# Designing a minibinder for a YdhG-like domain

The binder covered a surface of β-strands and loops on a YdhG-like domain-containing protein from Actinomycetota. This surface offered tyrosine rings, glycine-rich turns with accessible backbone, and scattered arginines. All structures and outcomes here are computed predictions, not laboratory measurements.

Target sequence: MTDPTDPTAHDVPDDVRAFLDAVEGPTRRRDAQTLLALMRRVTGLPPELHGTIVGFGRYRYEYASGRSGEAPAAAFAPRRANSVVYLMDGTGAHADDLARLGPHRTGTGCLYLTNLAQVDLVVLEKVVADAYAALTAGTYGLRAREGGAAG

Starting binder: MSEKERKLERIKRRFFELLDEIEKVPELKKAYEVLKRLFERIERGELDFDPFEEMSEEVDVRHLSKEEMTMIMTALMLLYQMMALKKELAQ

Predicted complex (target, then binder):
Amino acid sequence: MTDPTDPTAHDVPDDVRAFLDAVEGPTRRRDAQTLLALMRRVTGLPPELHGTIVGFGRYRYEYASGRSGEAPAAAFAPRRANSVVYLMDGTGAHADDLARLGPHRTGTGCLYLTNLAQVDLVVLEKVVADAYAALTAGTYGLRAREGGAAG
Amino acid sequence: MSEKERKLERIKRRFFELLDEIEKVPELKKAYEVLKRLFERIERGELDFDPFEEMSEEVDVRHLSKEEMTMIMTALMLLYQMMALKKELAQ
């Protein structure tokens, strides 16, 4: 249900809305909406669906070989047992904040959260914002191209 | 070729380009081998696993730099997108 008082409600693409509406379980659906709102606030961007991952924004990478590409700069995925927050710069970069977050588990750059009501959302938003800022402050790997001919 | 098939081929190309860069990083040697095995599983039709969990079960990432982590995370995200596209194409 779209909330007419939410200034960003109308810019959620139909495929993202359908995906999130189909998420099973009231905790998973509620937490997915929390993460959607959080990441829209942090990035100022609409979500984009990448399979079953909801992504926001992009960071760029370039290497000395001339190879380049982009990836989502912020992302989450609702899963049956937990919500996954993807920290593309790794969880180690956020260790001090994560120690204050509340219950969670980590994997390869992933933050697994069983219930967002049990965590400090101010801390979570800071972590997502810091990761997003780190990834978008410049082109990741831009240094590999800084001395070369204009591309 | 369909739009989804073209997207899948582009994602595969990007994955292998990134994998070549990962191969050049000594600290990522084990991650490189895991990424290759995960791609082969996807090609064989295994589409119901979490590549981020598979990586964490085999590779200790606690000592990697931010750039090294970003390389692994980007490669894993590309694998995940391949899995999603292959599921859609199989339906």
């Amino acid at each position: 249900m779209t909330d007419p008082t939410d200034p960003t409600a109308h810019d959620v693409p139909d495929d993202v809305r359908a995906f999130l509406d189909a998420v099973e379980g009231p905790t998973r659906r509620r937490d997915a909406q929390t993460l959607l709102a959080l990441m829209r606030r942090v990035t100022g961007l609409p979500p984009e669906l990448h399979g079953t991952i909801v992504g926001f924004g992009r960071y760029r990478y370039e290497y000395a070989s001339g190879r380049s590409g982009e990836a989502p700069a912020a992302a989450f995925a609702p899963r049956r047992a937990n919500s996954v927050v993807y920290l593309m710069d790794g969880t180690g970069a956020h260790a001090d904040d994560l120690a204050r977050l509340g219950p969670h588990r980590t994997g390869t750059g992933c933050l697994y959260l069983t219930n967002l009501a049990q965590v400090d959302l101010v801390v979570l938003e800071k972590v997502v914002a810091d990761a997003y800022a780190a990834l978008t402050a410049g082109t990741y790997g831009l240094r590999a191209r800084e001395g070369g001919a204009a591309g | 070729m369909s739009e989804k098939e073209r997207k899948l081929e582009r994602i595969k190309r990007r994955f292998f380009e990134l994998l070549d860069e990962i191969e050049k990083v000594p600290e990522l040697k084990k991650a490189y081998e895991v990424l290759k095995r995960l791609f082969e599983r996807i090609e064989r039709g295994e589409l119901d696993f979490d590549p981020f969990e598979e990586m964490s079960e085999e590779v200790d990432v606690r000592h990697l730099s931010k750039e090294e982590m970003t390389m692994i995370m980007t490669a894993l995200m590309l694998l995940y997108q391949m899995m999603a596209l292959k599921k859609e194409l199989a339906q």

The 91-residue binder met the target through helices 1, 3 and 4. Each variant was compared with the parent sequence, the best design up to that point.

1. E53D shortened a helix 3 glutamate that formed a salt bridge with target Arg105 and leaned against target Tyr112, hydrogen-bonding to it. The change was predicted to help binding and was carried forward. Asp53 kept the hydrogen bond but paired with target Arg79 instead. The shorter side chain may have positioned its charge better, although the new salt bridge did not persist in later models.

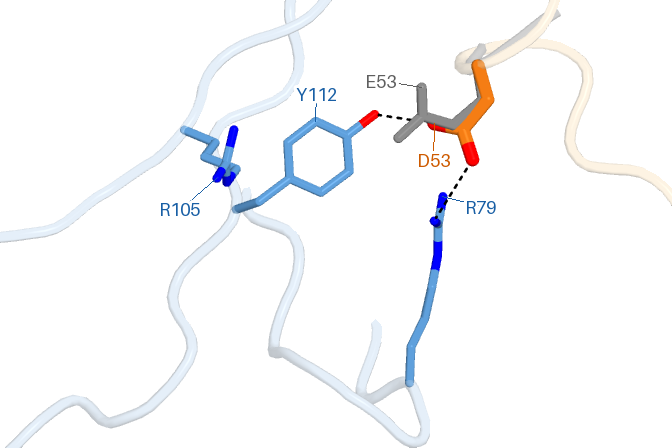
E53D beside target Arg79, Arg105 and Tyr112, with the old side chain gray, the new one orange and target residues blue. Throughout, dashed lines are the polar contacts of just the one model drawn; only those that persist from model to model count as bonds in the text.

2. Y80H replaced a helix 4 tyrosine that lay against target Thr52 and Ile53 and hydrogen-bonded to Thr52. This mutation strengthened predicted binding and joined the parent sequence. His80 retained the packing and hydrogen-bonded to the backbone of target His50 and Thr52. A compact ring able to donate and accept hydrogen bonds probably suited this exposed backbone.

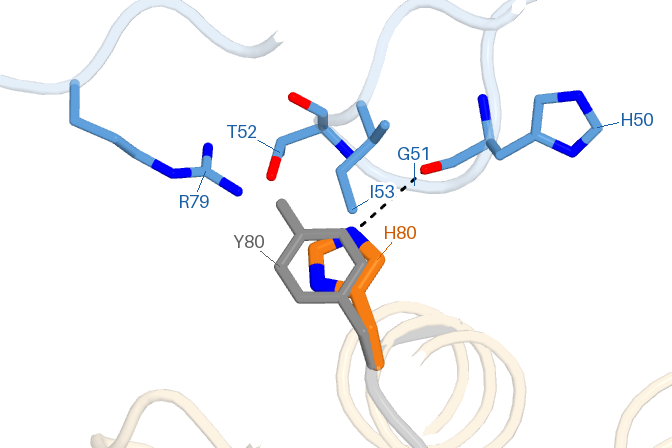
Y80H with target His50, Gly51, Thr52 and Ile53.

3. M71F+T74A+Q81E altered helix 4, where Met71 touched target Tyr63, Thr74 hydrogen-bonded to target Tyr59 and touched Tyr61, and Gln81 grazed target His50. Following these mutations, the modelled complex was more stable, and all were kept. Phe71 settled against target Tyr61, Ala74 bonded to Tyr59 through its backbone, and Glu81 hydrogen-bonded to His50. A small residue beside an aromatic one may have fitted the tyrosines well, but no mutation could be credited alone.

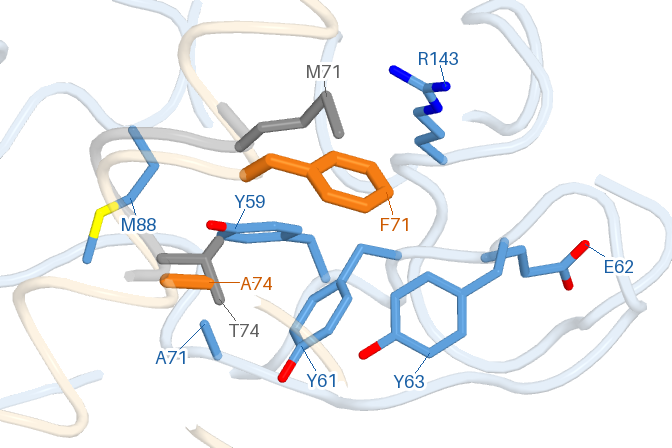
T74A and M71F near target Tyr59, Tyr61 and Tyr63.

4. K66E+I72K+M77I also fell in helix 4. Lys66 had rested against target Asp89 and Tyr140, Ile72 had brushed target Thr108, and Met77 had contacted target His50, Ile53 and Pro72. The combination was predicted to hurt binding and was dropped. Lys72 gained a hydrogen bond to Thr108, but Glu66 placed a negative charge near Asp89, and Ile77 kept only the Pro72 contact. Repulsion, lost packing or both could have been responsible.

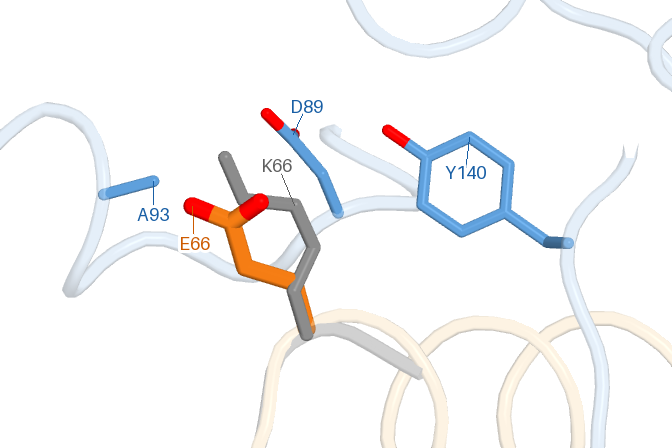
K66E with target Asp89, Ala93 and Tyr140.

5. F52Y added a hydroxyl to a helix 3 ring nestled against target Ile53, Tyr86 and Cys110. It left predicted binding about the same, so the parent sequence stayed. Tyr52 touched the same residues, suggesting that the ring did the work and the hydroxyl added little.

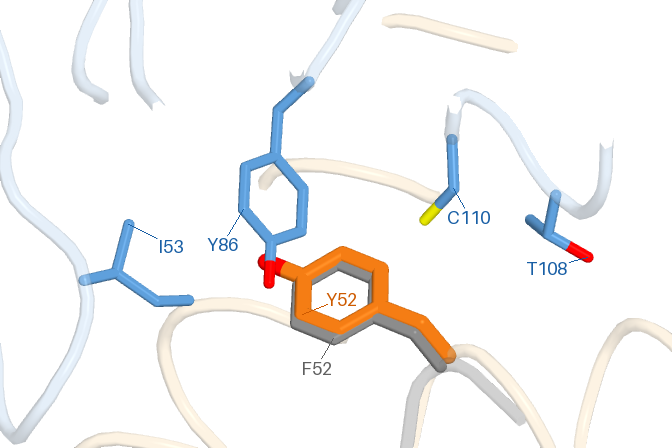
F52Y among target Ile53, Tyr86 and Cys110.

6. E17G removed a helix 1 side chain that touched target Tyr63 and formed a salt bridge with target Arg67. The modelled complex was about equally stable, and the mutation was not kept. Gly17 only skimmed Tyr63, while binder Glu68 gained a salt bridge with target Arg145. Either the original ion pair contributed little or contacts elsewhere compensated.

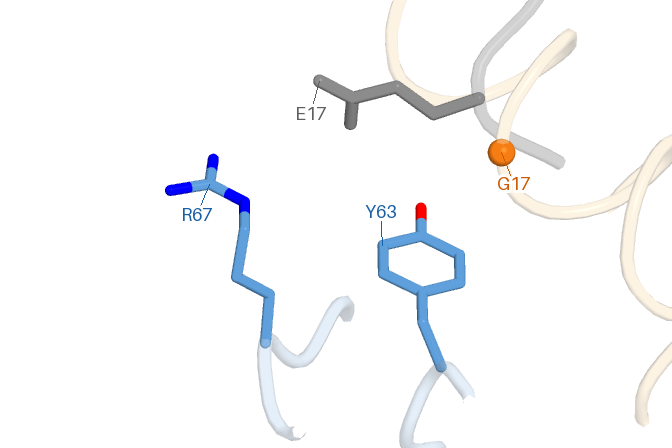
E17G beside target Tyr63 and Arg67.

7. E21F+I72V+E81D changed Glu21 in helix 1, which touched target Tyr63, along with Ile72 at the fringe of target Thr108 and Glu81, the hydrogen-bond partner of target His50. The set was predicted to be neutral for binding and was set aside. Phe21 still met Tyr63, Val72 remained marginal, and Asp81 lost the hydrogen bond. These positions seemed tolerant, though opposing effects could have cancelled.

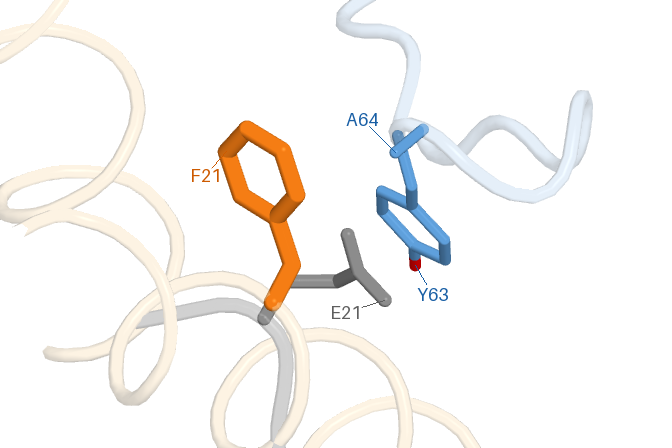
E21F near target Tyr63 and Ala64.

8. E81R reversed the charge of the helix 4 residue that hydrogen-bonded to target His50. Predicted binding stayed much as it was, and Glu81 was retained. Arg81 lay against His50 without the hydrogen bond. Together with the aspartate variant, this suggested that neither that bond nor a negative charge was essential.

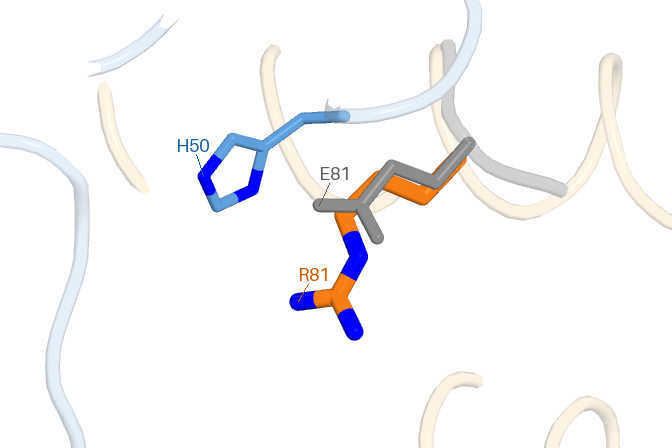
E81R next to target His50.

9. E17V+M55Q+H80L spanned the contacting helices. Glu17 had engaged target Tyr63 and Arg67, Met55 had touched target Thr108, and His80 had bonded to the backbone of target His50 and Thr52. The modelled complex was far less stable, and the variant was discarded. Val17 lost the salt bridge, Gln55 still touched Thr108, and Leu80 contacted only target Ile53. Since position 17 had tolerated glycine, leucine's inability to make side-chain hydrogen bonds was the leading suspect, but it was not tested alone.

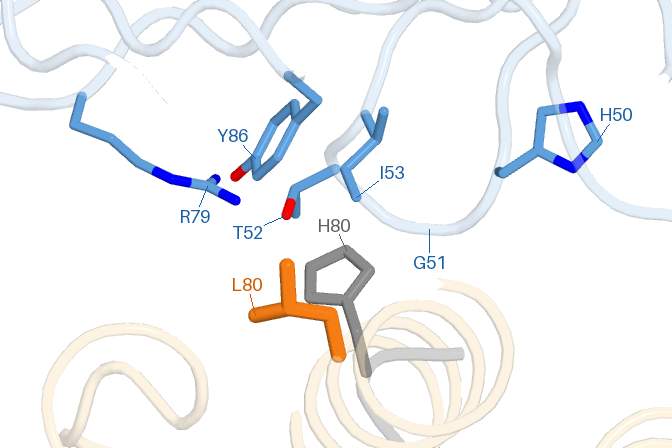
H80L with target His50, Gly51, Thr52 and Ile53.

10. I72V, this time by itself, trimmed a helix 4 side chain that scarcely reached target Thr108. The change was neutral for predicted binding and was not adopted. Val72 made equally faint contact, so the missing carbon probably had little role at the interface.

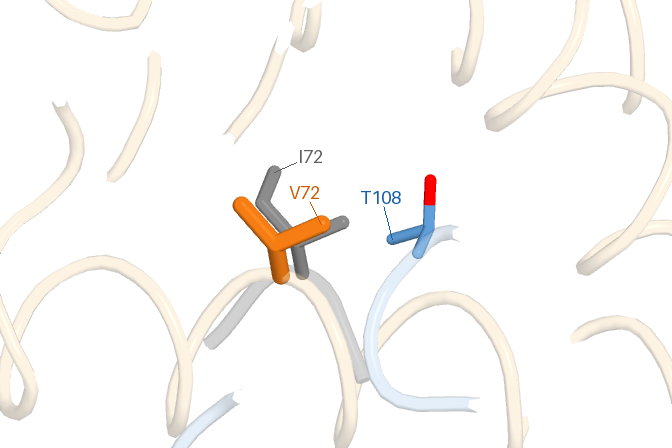
I72V beside target Thr108.

11. L18I moved the branch point of a helix 1 side chain resting on target Tyr61 and Tyr63. It left computed binding essentially unchanged, and Leu18 remained. Ile18 touched both rings, which apparently accepted either hydrophobic shape.

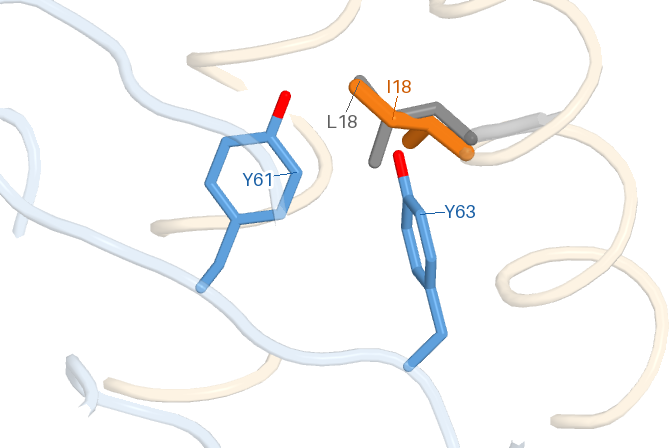
L18I against target Tyr61 and Tyr63.

12. A84G removed a helix 4 methyl group that just reached target Gly51. The complex was predicted to be about as stable as before, and the parent sequence stood. Gly84 had no steady target contact, suggesting that this position lay beyond the useful interface.

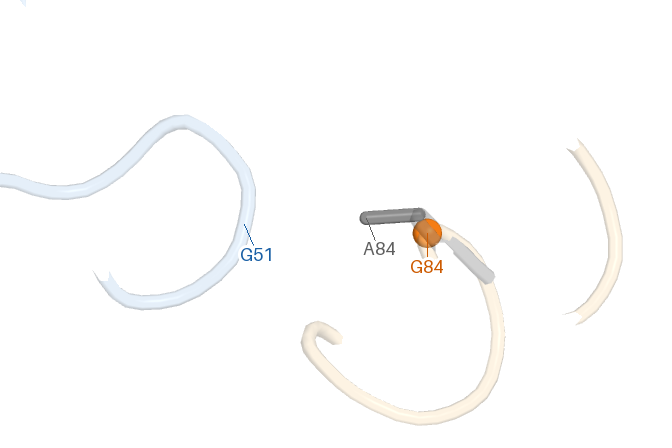
A84G near target Gly51.

13. S56F enlarged a helix 3 residue that touched target Gly107 and made a backbone hydrogen bond with target Thr108. The change was predicted to be neutral and was not carried forward. Phe56 preserved both interactions and added packing against Thr108, while binder Phe52 lost contact with target Ile53. Gains and losses may have balanced, and the backbone bond evidently did not require serine.

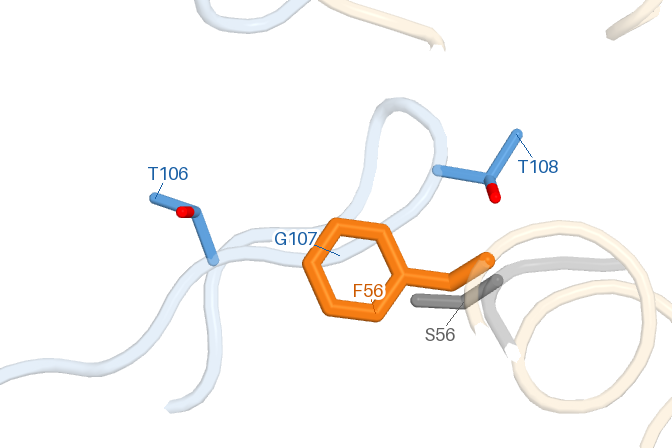
S56F alongside target Thr106, Gly107 and Thr108.

14. M73D put a charge in helix 4 where methionine had lain against target Met88, Thr108 and Gly109. It weakened predicted binding and was rejected. Of those partners, Asp73 reached only Met88. The short carboxylate probably left space unfilled and shed water without finding a compensating partner.

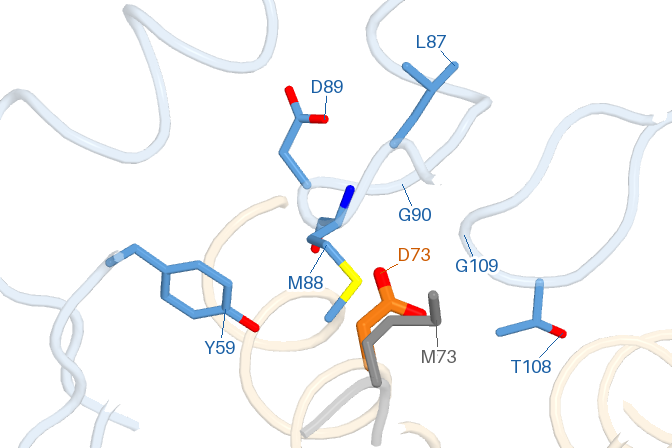
M73D among target Met88, Asp89, Thr108 and Gly109.

15. T70A shrank a helix 4 residue that touched target Tyr59 and hydrogen-bonded to it through the binder's backbone. The modelled complex was similarly stable, so Thr70 stayed. Ala70 kept those interactions, touched target Tyr140 and formed a backbone-to-backbone hydrogen bond with target Met88. The contacts did not explain why these additions brought no gain.

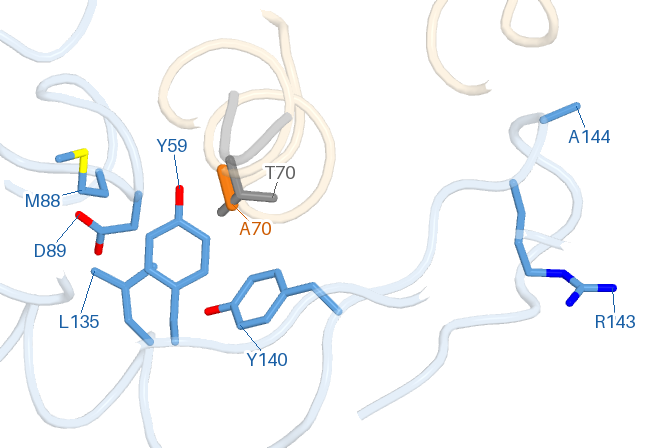
T70A with target Tyr59, Met88 and Tyr140.

The best design overall was variant 3, carrying E53D+M71F+T74A+Y80H+Q81E. Its predicted binding was far better than that of the starting binder, and its interface was modelled with confidence.

Final binder: MSEKERKLERIKRRFFELLDEIEKVPELKKAYEVLKRLFERIERGELDFDPFDEMSEEVDVRHLSKEEMTFIMAALMLLHEMMALKKELAQ

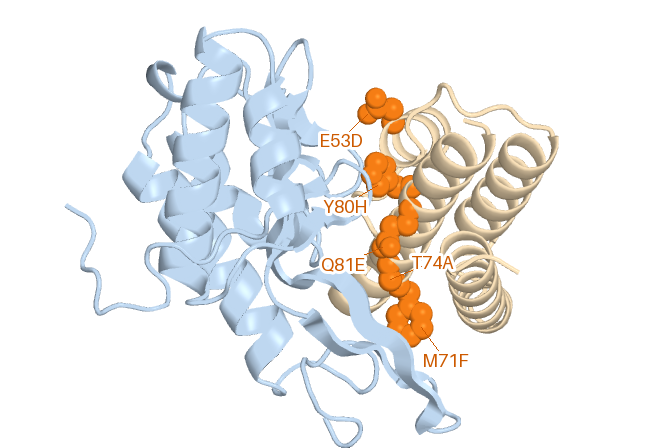
The final complex, with the target pale blue, the binder pale orange and side chains that differ from the start as orange spheres.

For this target, the predictions favored an interface carried by helix 4 with support from helix 3. The clearest preferences were histidine at binder position 80, facing the backbone of target His50 and Thr52, aspartate at 53 beside target Tyr112, and a long nonpolar side chain at 73 against target Met88, Thr108 and Gly109. An aromatic ring at binder position 52 and a branched hydrophobic residue at 18 fitted the target's tyrosines. Binder Phe71, Ala74 and Glu81 were favored as a group, while positions 17, 56, 70, 72, 81 and 84 each tolerated substitution.

The predictions argued most directly against aspartate at binder position 73. With less certainty, because these mutations came in combinations, they also discouraged a nonpolar residue at 80, an acid at 66 near target Asp89, and a shorter, branched replacement for binder Met77.